# Designing a minibinder against TsaE

Our target is TsaE, a tRNA threonylcarbamoyladenosine biosynthesis protein from a Rhodospirillaceae bacterium: MNALLDLSLPNLKATRKLADTLAPLLHPGDVVTLEGCIGTGKTTFIRALLETLGCIEEVPSPTFNLLHTYELGSVTFWHFDLFRIERLSDVYELGVEDALENGICLIEWPKIMATILPTKRLELEFFYQEDCSRKVLLRCDGAWKQRLHKVGIHLNE

We start from this 83-residue minibinder: MSEEEVERAYRKVLREAREGKTNSSKVSRRELRRLRPYLLEAMIEAFRELREERKRKGMSSREWRRRINQVSRFFGYLDRRAQ

Predicted complex (target, then binder):
Amino acid sequence: MNALLDLSLPNLKATRKLADTLAPLLHPGDVVTLEGCIGTGKTTFIRALLETLGCIEEVPSPTFNLLHTYELGSVTFWHFDLFRIERLSDVYELGVEDALENGICLIEWPKIMATILPTKRLELEFFYQEDCSRKVLLRCDGAWKQRLHKVGIHLNE
Amino acid sequence: MSEEEVERAYRKVLREAREGKTNSSKVSRRELRRLRPYLLEAMIEAFRELREERKRKGMSSREWRRRINQVSRFFGYLDRRAQ
Repeated sequence: MNALLDLSLPNLKATRKLADTLAPLLHPGDVVTLEGCIGTGKTTFIRALLETLGCIEEVPSPTFNLLHTYELGSVTFWHFDLFRIERLSDVYELGVEDALENGICLIEWPKIMATILPTKRLELEFFYQEDCSRKVLLRCDGAWKQRLHKVGIHLNE
Repeated sequence: MSEEEVERAYRKVLREAREGKTNSSKVSRRELRRLRPYLLEAMIEAFRELREERKRKGMSSREWRRRINQVSRFFGYLDRRAQ
């Protein structure tokens, strides 16, 4: 059974705090997936995460952005936005196999590649709330659960 | 604009991507508007060509990442210009 937790994100400060908390937990080989409707904060979270890790480059708008890389220290971050992708073969053409082997993948709209995602991943699903705030659902396996526990984030099973 | 002209514009875009352009193109705005339905396909093809070039030439990881970002910037520029 996957571990999961609901977190309220009432404002941008809360989204940034989550990014600040998660950033130091990431290791080469990790995959973070981000789901949720357009405008729910996926790219905002990614931007905050990369900024916490020292990124000074502009993180592009997701309007027409399939793949961008960021070199932060000795680690490469691969930002995929698969919203427009309709075929798994196209994901391979973007170089996803190399990305999964050589850095940290941040993948928006991961459904098209679900069959090739590593089981050891952190899943974030973003939702609107009635009051215009956001909520995020975290899902992961036991290895990620233990990492999150060490920084005070405790997921239920 | 004829199908032949669209095809020539498409090939020119791919050539410009191979050349490393990021913020300029000799393809006109009018041509790019006609190319809009094909820009996603062209971008995917540009990434495929880059991966094949890496295999053939043994491109360094740093150079490959730089080229990936050039392709992404170029197609972002083309998409904005086509609007």

Let's look at the site. The target offers hydrophobic side chains at Phe64, Leu66, Leu67, Trp78, Ile85 and Leu94, along with acidic ones at Glu71, Asp90, Glu93 and Asp98. The binder meets them with its third and fourth helices, and the fourth also hydrogen-bonds to the backbone of a target strand.

Every structure and every change in binding here comes from prediction, with nothing measured. Each trial mutates the best design so far, which I call the parent sequence.

## 1. Phe47→Trp, Arg65→Met, Arg73→Leu and Gly76→Leu

If we make these four mutations, the binder is predicted to bind far worse than the parent sequence.

In the parent, Phe47 rests against target Leu67 and Leu94, and the binder's Arg65 forms a salt bridge with target Glu71. The other two positions make little or no contact. Tryptophan may be too bulky, and methionine has no charge to offer, but the variant cannot be placed reliably, so these remain guesses.

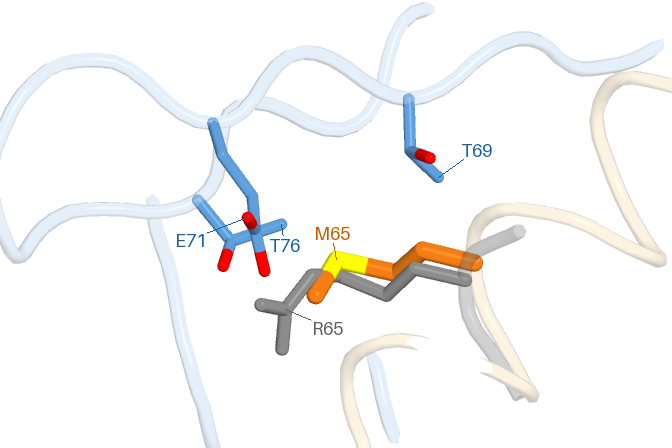
Arg65→Met is shown near target Thr69, Glu71 and Thr76, with the old side chain gray, the new one orange and the target's residues blue. Each close-up shows one of several predicted models, with close polar atoms joined by dashes; the text follows the consensus of the predictions, so the two can differ.

## 2. Leu40→Val, Met43→Arg, Arg51→Met and Arg65→Met

The status of this set: predicted affinity is greatly diminished versus the parent sequence.

The parent's Leu40 and Met43 both cover target Phe64 and Leu66, so arginine at 43 would bring a charge onto a greasy patch. The two methionines also remove positive charges near target acids. Either could hurt, but we have no dependable model of the complex to check.

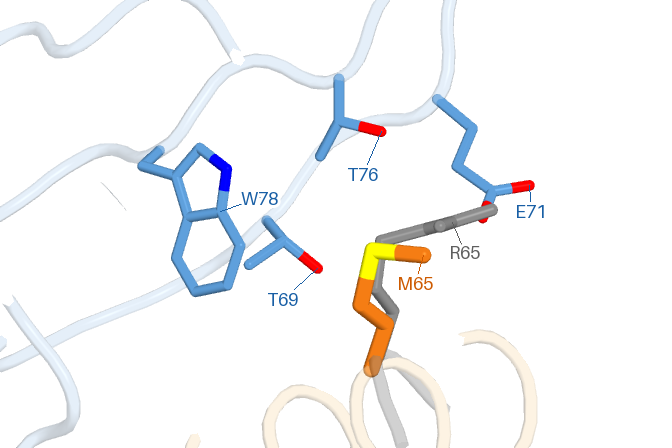
Arg65→Met appears with target Thr69, Glu71, Thr76 and Trp78.

## 3. Leu40→Ala and Arg54→Gly

Carrying this pair, the binder is expected to interact more weakly than the parent sequence does.

Alanine still touches target Phe64 but falls short of target Leu66 and Arg84. Glycine gives up the salt bridge to target Asp98 and may loosen the helix. Binder Ser72 gains hydrogen bonds to target Asn65 and His68, apparently too little to compensate.

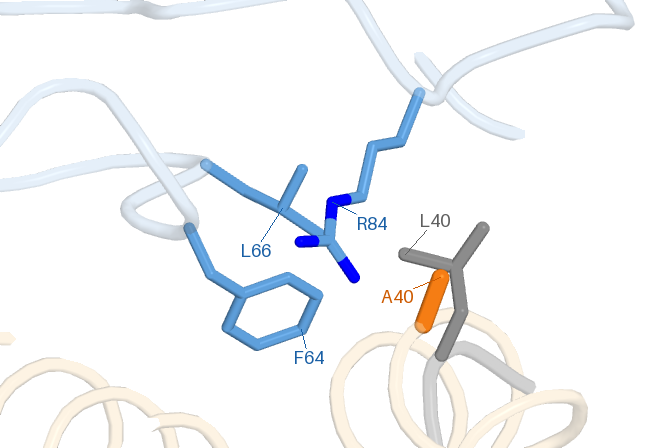
Leu40→Ala is drawn with target Phe64, Leu66 and Arg84.

## 4. Leu40→Asp and Arg54→Val

Set against the parent sequence, this pair underperforms by a wide margin in predicted binding.

No trustworthy arrangement emerges, so we reason from the old contacts. Valine cannot keep the salt bridge to target Asp98, and aspartate would put a short, charged side chain beside target Phe64 and Leu66. The cost of stripping water from that charge might explain the larger loss.

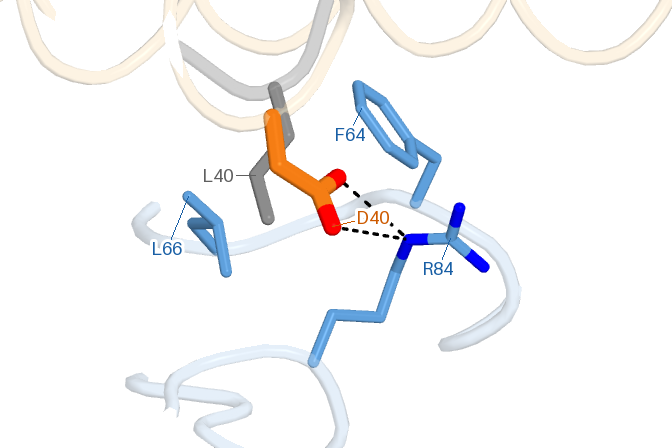
Leu40→Asp is shown alongside target Phe64, Leu66 and Arg84.

## 5. Leu39→Val and Arg51→Val

It is the double valine variant we assess here, and its computed binding is much weaker than that of the parent sequence.

Binder Leu39 only grazes target Phe64, and binder Arg51 only grazes the target stretch around Glu93. The valines reach less still, and binder Leu40 loses its packing against target Phe64. Such modest changes don't explain so large a drop, though valine's poor fit in helices may contribute.

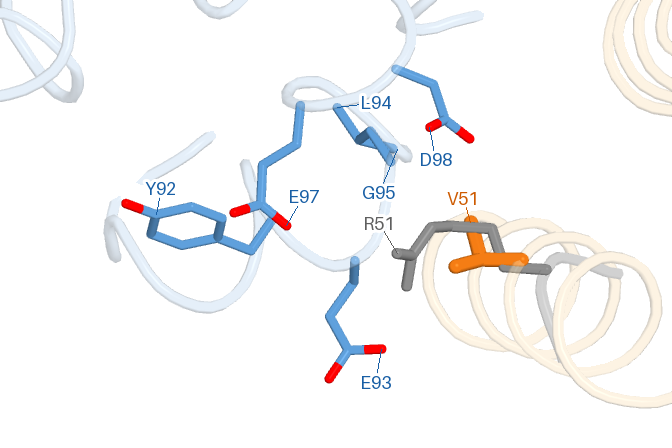
Arg51→Val appears with target Tyr92, Glu93, Leu94, Gly95, Glu97 and Asp98.

## 6. Phe47→Leu, Arg48→Thr, Arg51→Phe and Arg73→Lys

If these mutations are made, the binder is expected to bind worse than the parent sequence.

Leucine and threonine keep their predecessors' partners, phenylalanine lies against target Gly95, and lysine gains a salt bridge to target Glu57. However, binder Ile44 loses contact with target Glu93. Perhaps removing two arginines near that acid outweighs the gains. Notice that new contacts need not mean a better design.

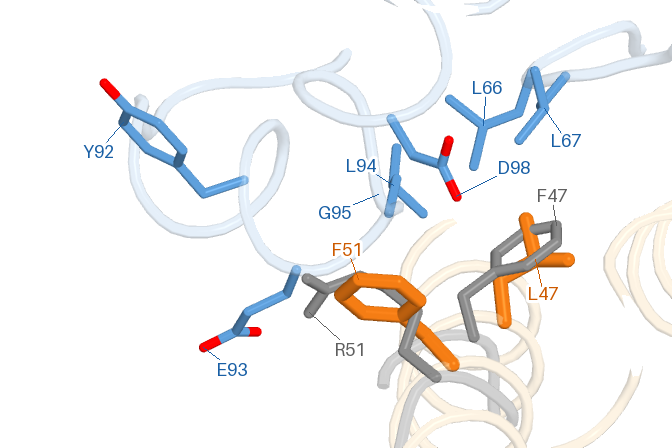
Phe47→Leu and Arg51→Phe are shown with target residues including Leu67, Glu93, Leu94 and Gly95.

## 7. Ile44→His and Arg65→Ser

For this pair, predicted affinity falls far below that of the parent sequence.

The parent's Ile44 nestles against target Ile85, Asp90 and Glu93, where a flat, more polar histidine may fit poorly. Serine cannot replace arginine's salt bridge to target Glu71. The variant's position on the target is uncertain, and we cannot divide the blame.

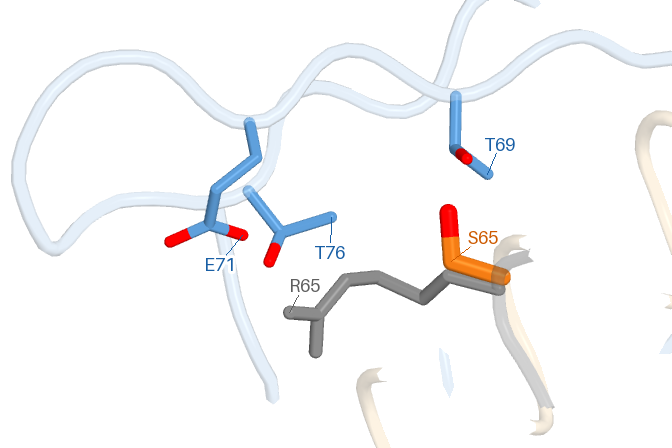
Arg65→Ser is shown near target Thr69, Glu71 and Thr76, with the variant superimposed on the parent's pose.

## 8. Glu49→Leu and Trp64→Tyr

Carrying these two mutations, the binder forms a stronger modelled interaction than the parent sequence.

The contacts don't tell us why. Binder position 49 has no lasting partner before or after, and tyrosine only brushes target Trp78 and Asp98, where tryptophan sits more closely. Leucine might stabilize the helix, or shedding a negative charge might suit this acidic site. Both mutations go into the new parent sequence.

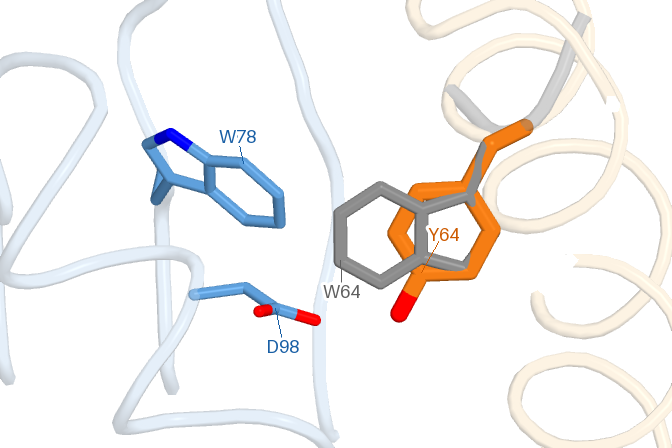
The binder's Trp64→Tyr is drawn with target Trp78 and Asp98.

## 9. Leu40→Glu and Met43→Ala

As for this pair's standing, it underperforms the parent sequence in the prediction.

Glutamate keeps contact with target Phe64 and Arg84 and hydrogen-bonds to the backbone of target Ile85, but lets go of target Leu66. Alanine scarcely reaches target Phe64 and Leu66, which methionine covers. The lost hydrophobic packing probably costs more than the hydrogen bond returns.

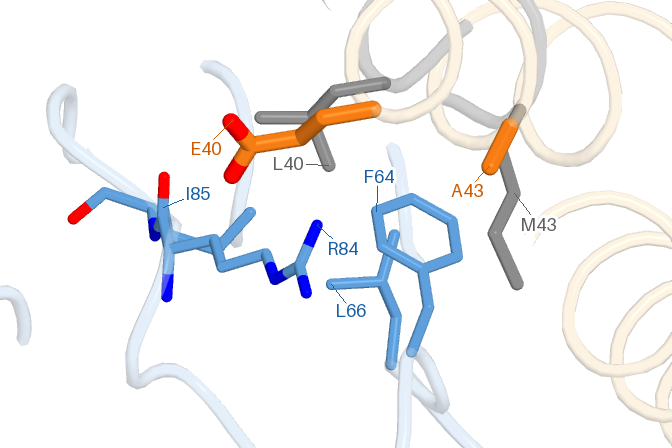
Leu40→Glu and Met43→Ala appear with target Phe64, Leu66, Arg84 and Ile85.

## 10. Arg48→Ile, Arg51→Lys and Asp79→Gly

Here we assess a triple variant, and its predicted binding is far weaker than that of the parent sequence.

In the current parent, Arg48 leans on target Glu93, while binder Arg51 now engages that acid through a salt bridge and a hydrogen bond to its backbone. Lysine keeps the charge but may not manage both. Glycine removes a side chain that touches target Phe64. With no reliable structure for the variant, these are only possible causes.

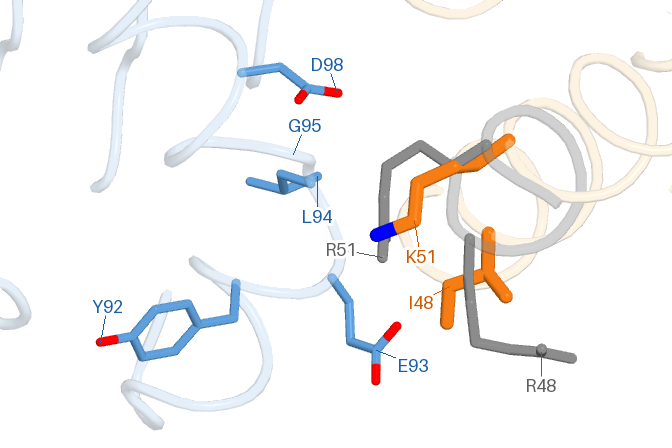
Arg51→Lys and Arg48→Ile are shown with target Tyr92, Glu93, Leu94, Gly95 and Asp98.

## 11. Arg15→Glu and Leu40→Thr

If we make these two mutations, the binder is predicted to bind better than the parent sequence.

Threonine only skims target Phe64, Leu66 and Arg84, where leucine packs, and binder position 15, in the first helix, holds no contact either way. The gain is therefore unexplained by contacts, but we learn that position 40 can do without a large hydrophobic side chain. We carry both mutations forward.

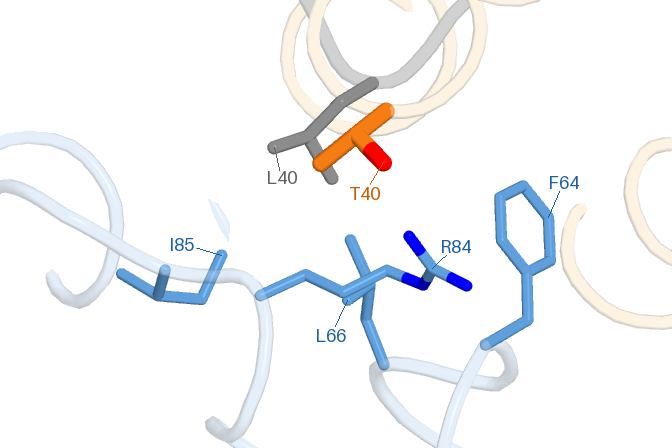
Leu40→Thr is drawn with target Phe64, Leu66, Arg84 and Ile85.

## 12. Phe47→Tyr, Tyr64→Leu, Arg65→Lys and Ile68→Val

The status of these four: computed affinity is sharply diminished versus the parent sequence.

The new tyrosine keeps phenylalanine's packing and adds a hydrogen bond to the backbone of target Leu67, and lysine preserves the bridge to target Glu71. But valine loses target Thr69 and Trp78, leucine also withdraws from that tryptophan, and binder Arg51 loses its bridge to target Glu93. Thinner packing and the broken bridge are both plausible causes.

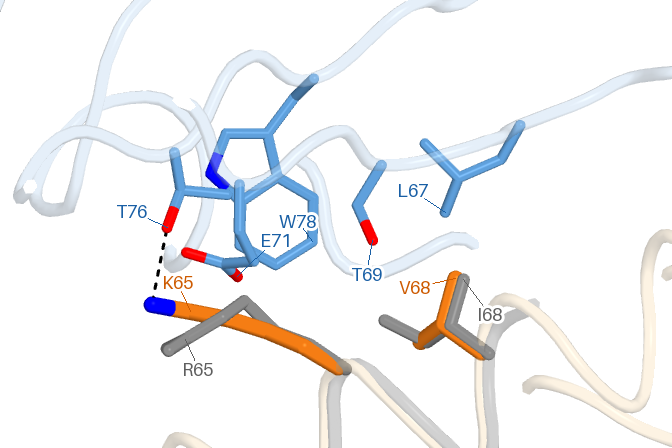
Arg65→Lys and Ile68→Val appear with target Leu67, Thr69, Glu71, Thr76 and Trp78.

## 13. Glu7→Arg, Arg36→Lys and Asp79→Tyr

With these three mutations, the binder is expected to hold the target more strongly than the parent sequence does.

Binder positions 7 and 36 stay out of the interface. At 79, aspartate touches target Phe64, whereas tyrosine keeps that contact and also packs against and hydrogen-bonds to target Arg84. An aromatic ring suits both neighbours, making it the likeliest contributor, though it is not tested alone. All three join the parent sequence.

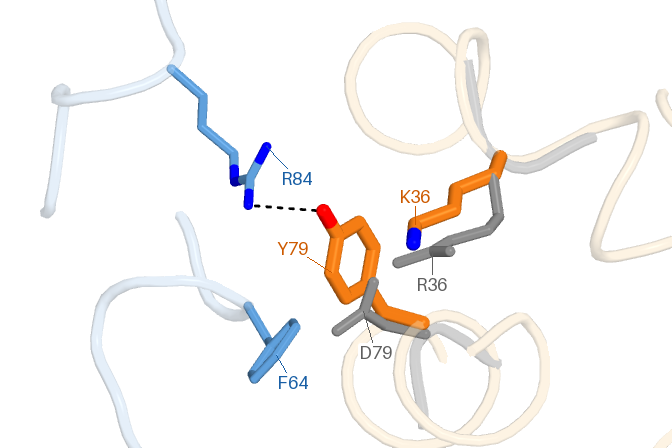
Asp79→Tyr and Arg36→Lys are shown with target Phe64 and Arg84.

## 14. Ala9→Ile, Tyr10→Arg, Asn23→Lys and Val71→Ile

Set against the parent sequence, this group outperforms it in predicted binding.

None of these positions makes sustained contact with the target, before or after. Elsewhere, binder Thr40 settles against target Arg84 and binder Phe75 against target Phe64, while binder Arg65 loses a hydrogen bond to target Thr76. The effect may be indirect, through the way the binder's helices fit together. We keep all four.

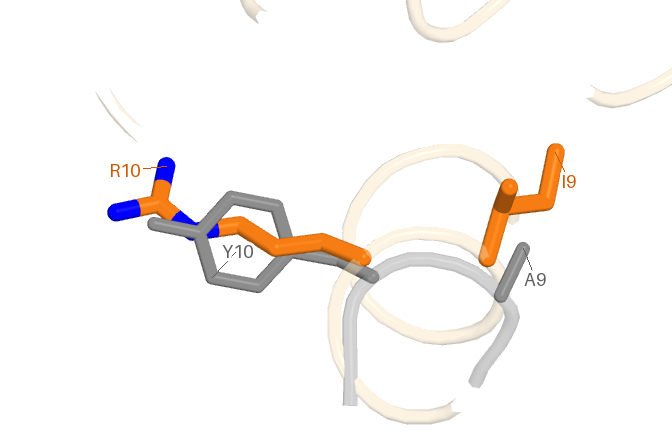
Ala9→Ile and Tyr10→Arg are shown, with no target residue near enough to draw.

## 15. Leu39→Lys and Arg51→Ser

We turn to this double variant, whose modelled binding is weaker than that of the parent sequence.

By now, binder Leu39 rests on target Phe64, while binder Arg51 bridges to target Glu93 and touches target Gly95. Neither replacement holds a contact, and binder Tyr64 comes away from target Trp78. New polar contacts from binder Ser72 and Arg73 seem unable to make up the difference.

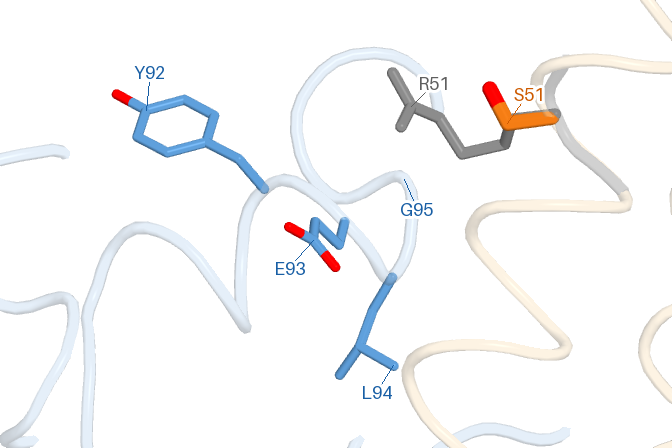
Arg51→Ser is drawn with target Tyr92, Glu93, Leu94 and Gly95.

## 16. Phe47→Met, Arg51→Ala and Phe75→Thr

If these three are introduced, the binder is predicted to bind worse than the parent sequence.

Methionine keeps target Leu94 but loses target Leu66 and Leu67. Alanine abandons the bridge to target Glu93, and threonine hardly reaches target Phe64, which also loses binder Leu39 and Met43. Hydrogen bonds appear to target Asn65 and His68, but they look like a poor trade.

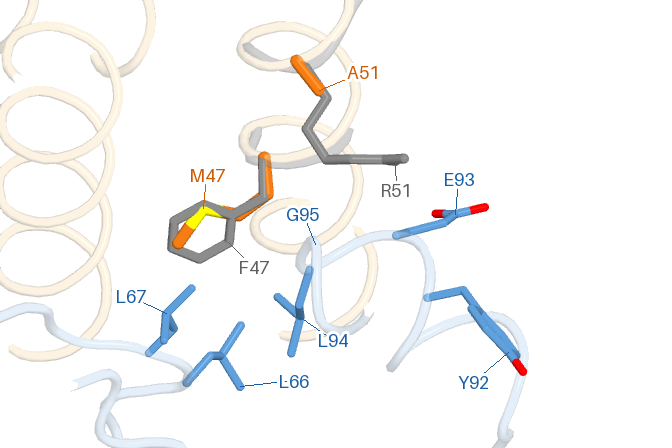
Phe47→Met and Arg51→Ala appear with target residues including Leu66, Leu67, Glu93 and Leu94.

## The resulting design and what TsaE wants

The best design is the one from trial 14, which also carries the mutations of trials 8, 11 and 13. It is predicted to bind far better than the starting design.

Here is its sequence: MSEEEVRRIRRKVLEEAREGKTKSSKVSRRELRRLKPYLTEAMIEAFRLLREERKRKGMSSREYRRRINQISRFFGYLYRRAQ

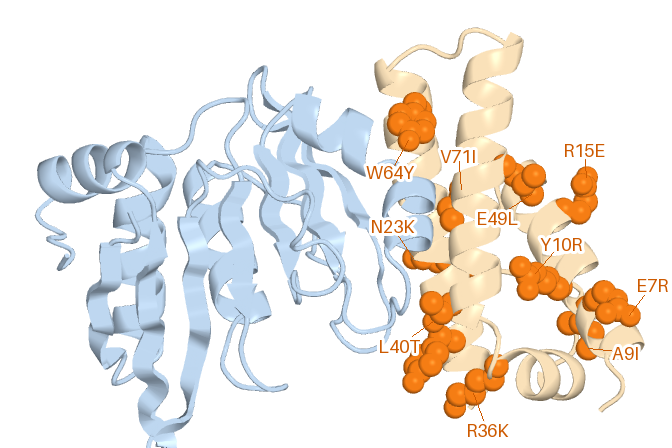
The whole final complex is shown with the target pale blue, the binder pale orange and the side chains that differ from the start as orange spheres.

So what do the predictions favor? Mutations always come in groups here, so each preference is an inference.

First, they favor hydrophobic cover. Binder Leu39, Met43, Phe75 and Tyr79 gather around target Phe64. Binder Ile44 meets target Ile85, binder Phe47 spans target Leu66, Leu67 and Leu94, and binder Tyr64 and Ile68 rest on target Trp78. The tyrosine at 79 ends up against target Thr63 and Phe64 without its earlier hydrogen bond, so its ring may matter more than its hydroxyl.

Second, they favor arginines facing the target's acids: binder Arg48 and Arg51 at target Glu93, binder Arg54 at target Asp98, and binder Arg65 at target Glu71. Every variant that replaces one fares worse, even with lysine.

Third, they leave room for small polar side chains. Threonine is accepted at binder position 40. Binder Asn69 and Ser72 hydrogen-bond to the backbone of target Thr69 and Leu67 in both the starting and final designs, though no trial tests them.

The predictions count against variants that put charges at binder positions 39, 40 or 43, replace binder Phe47 or Ile44, shorten binder Ile68, or bring glycine into the contact helices. They favor a binder that keeps the target's hydrophobic surface covered and meets the neighbouring acids with arginine.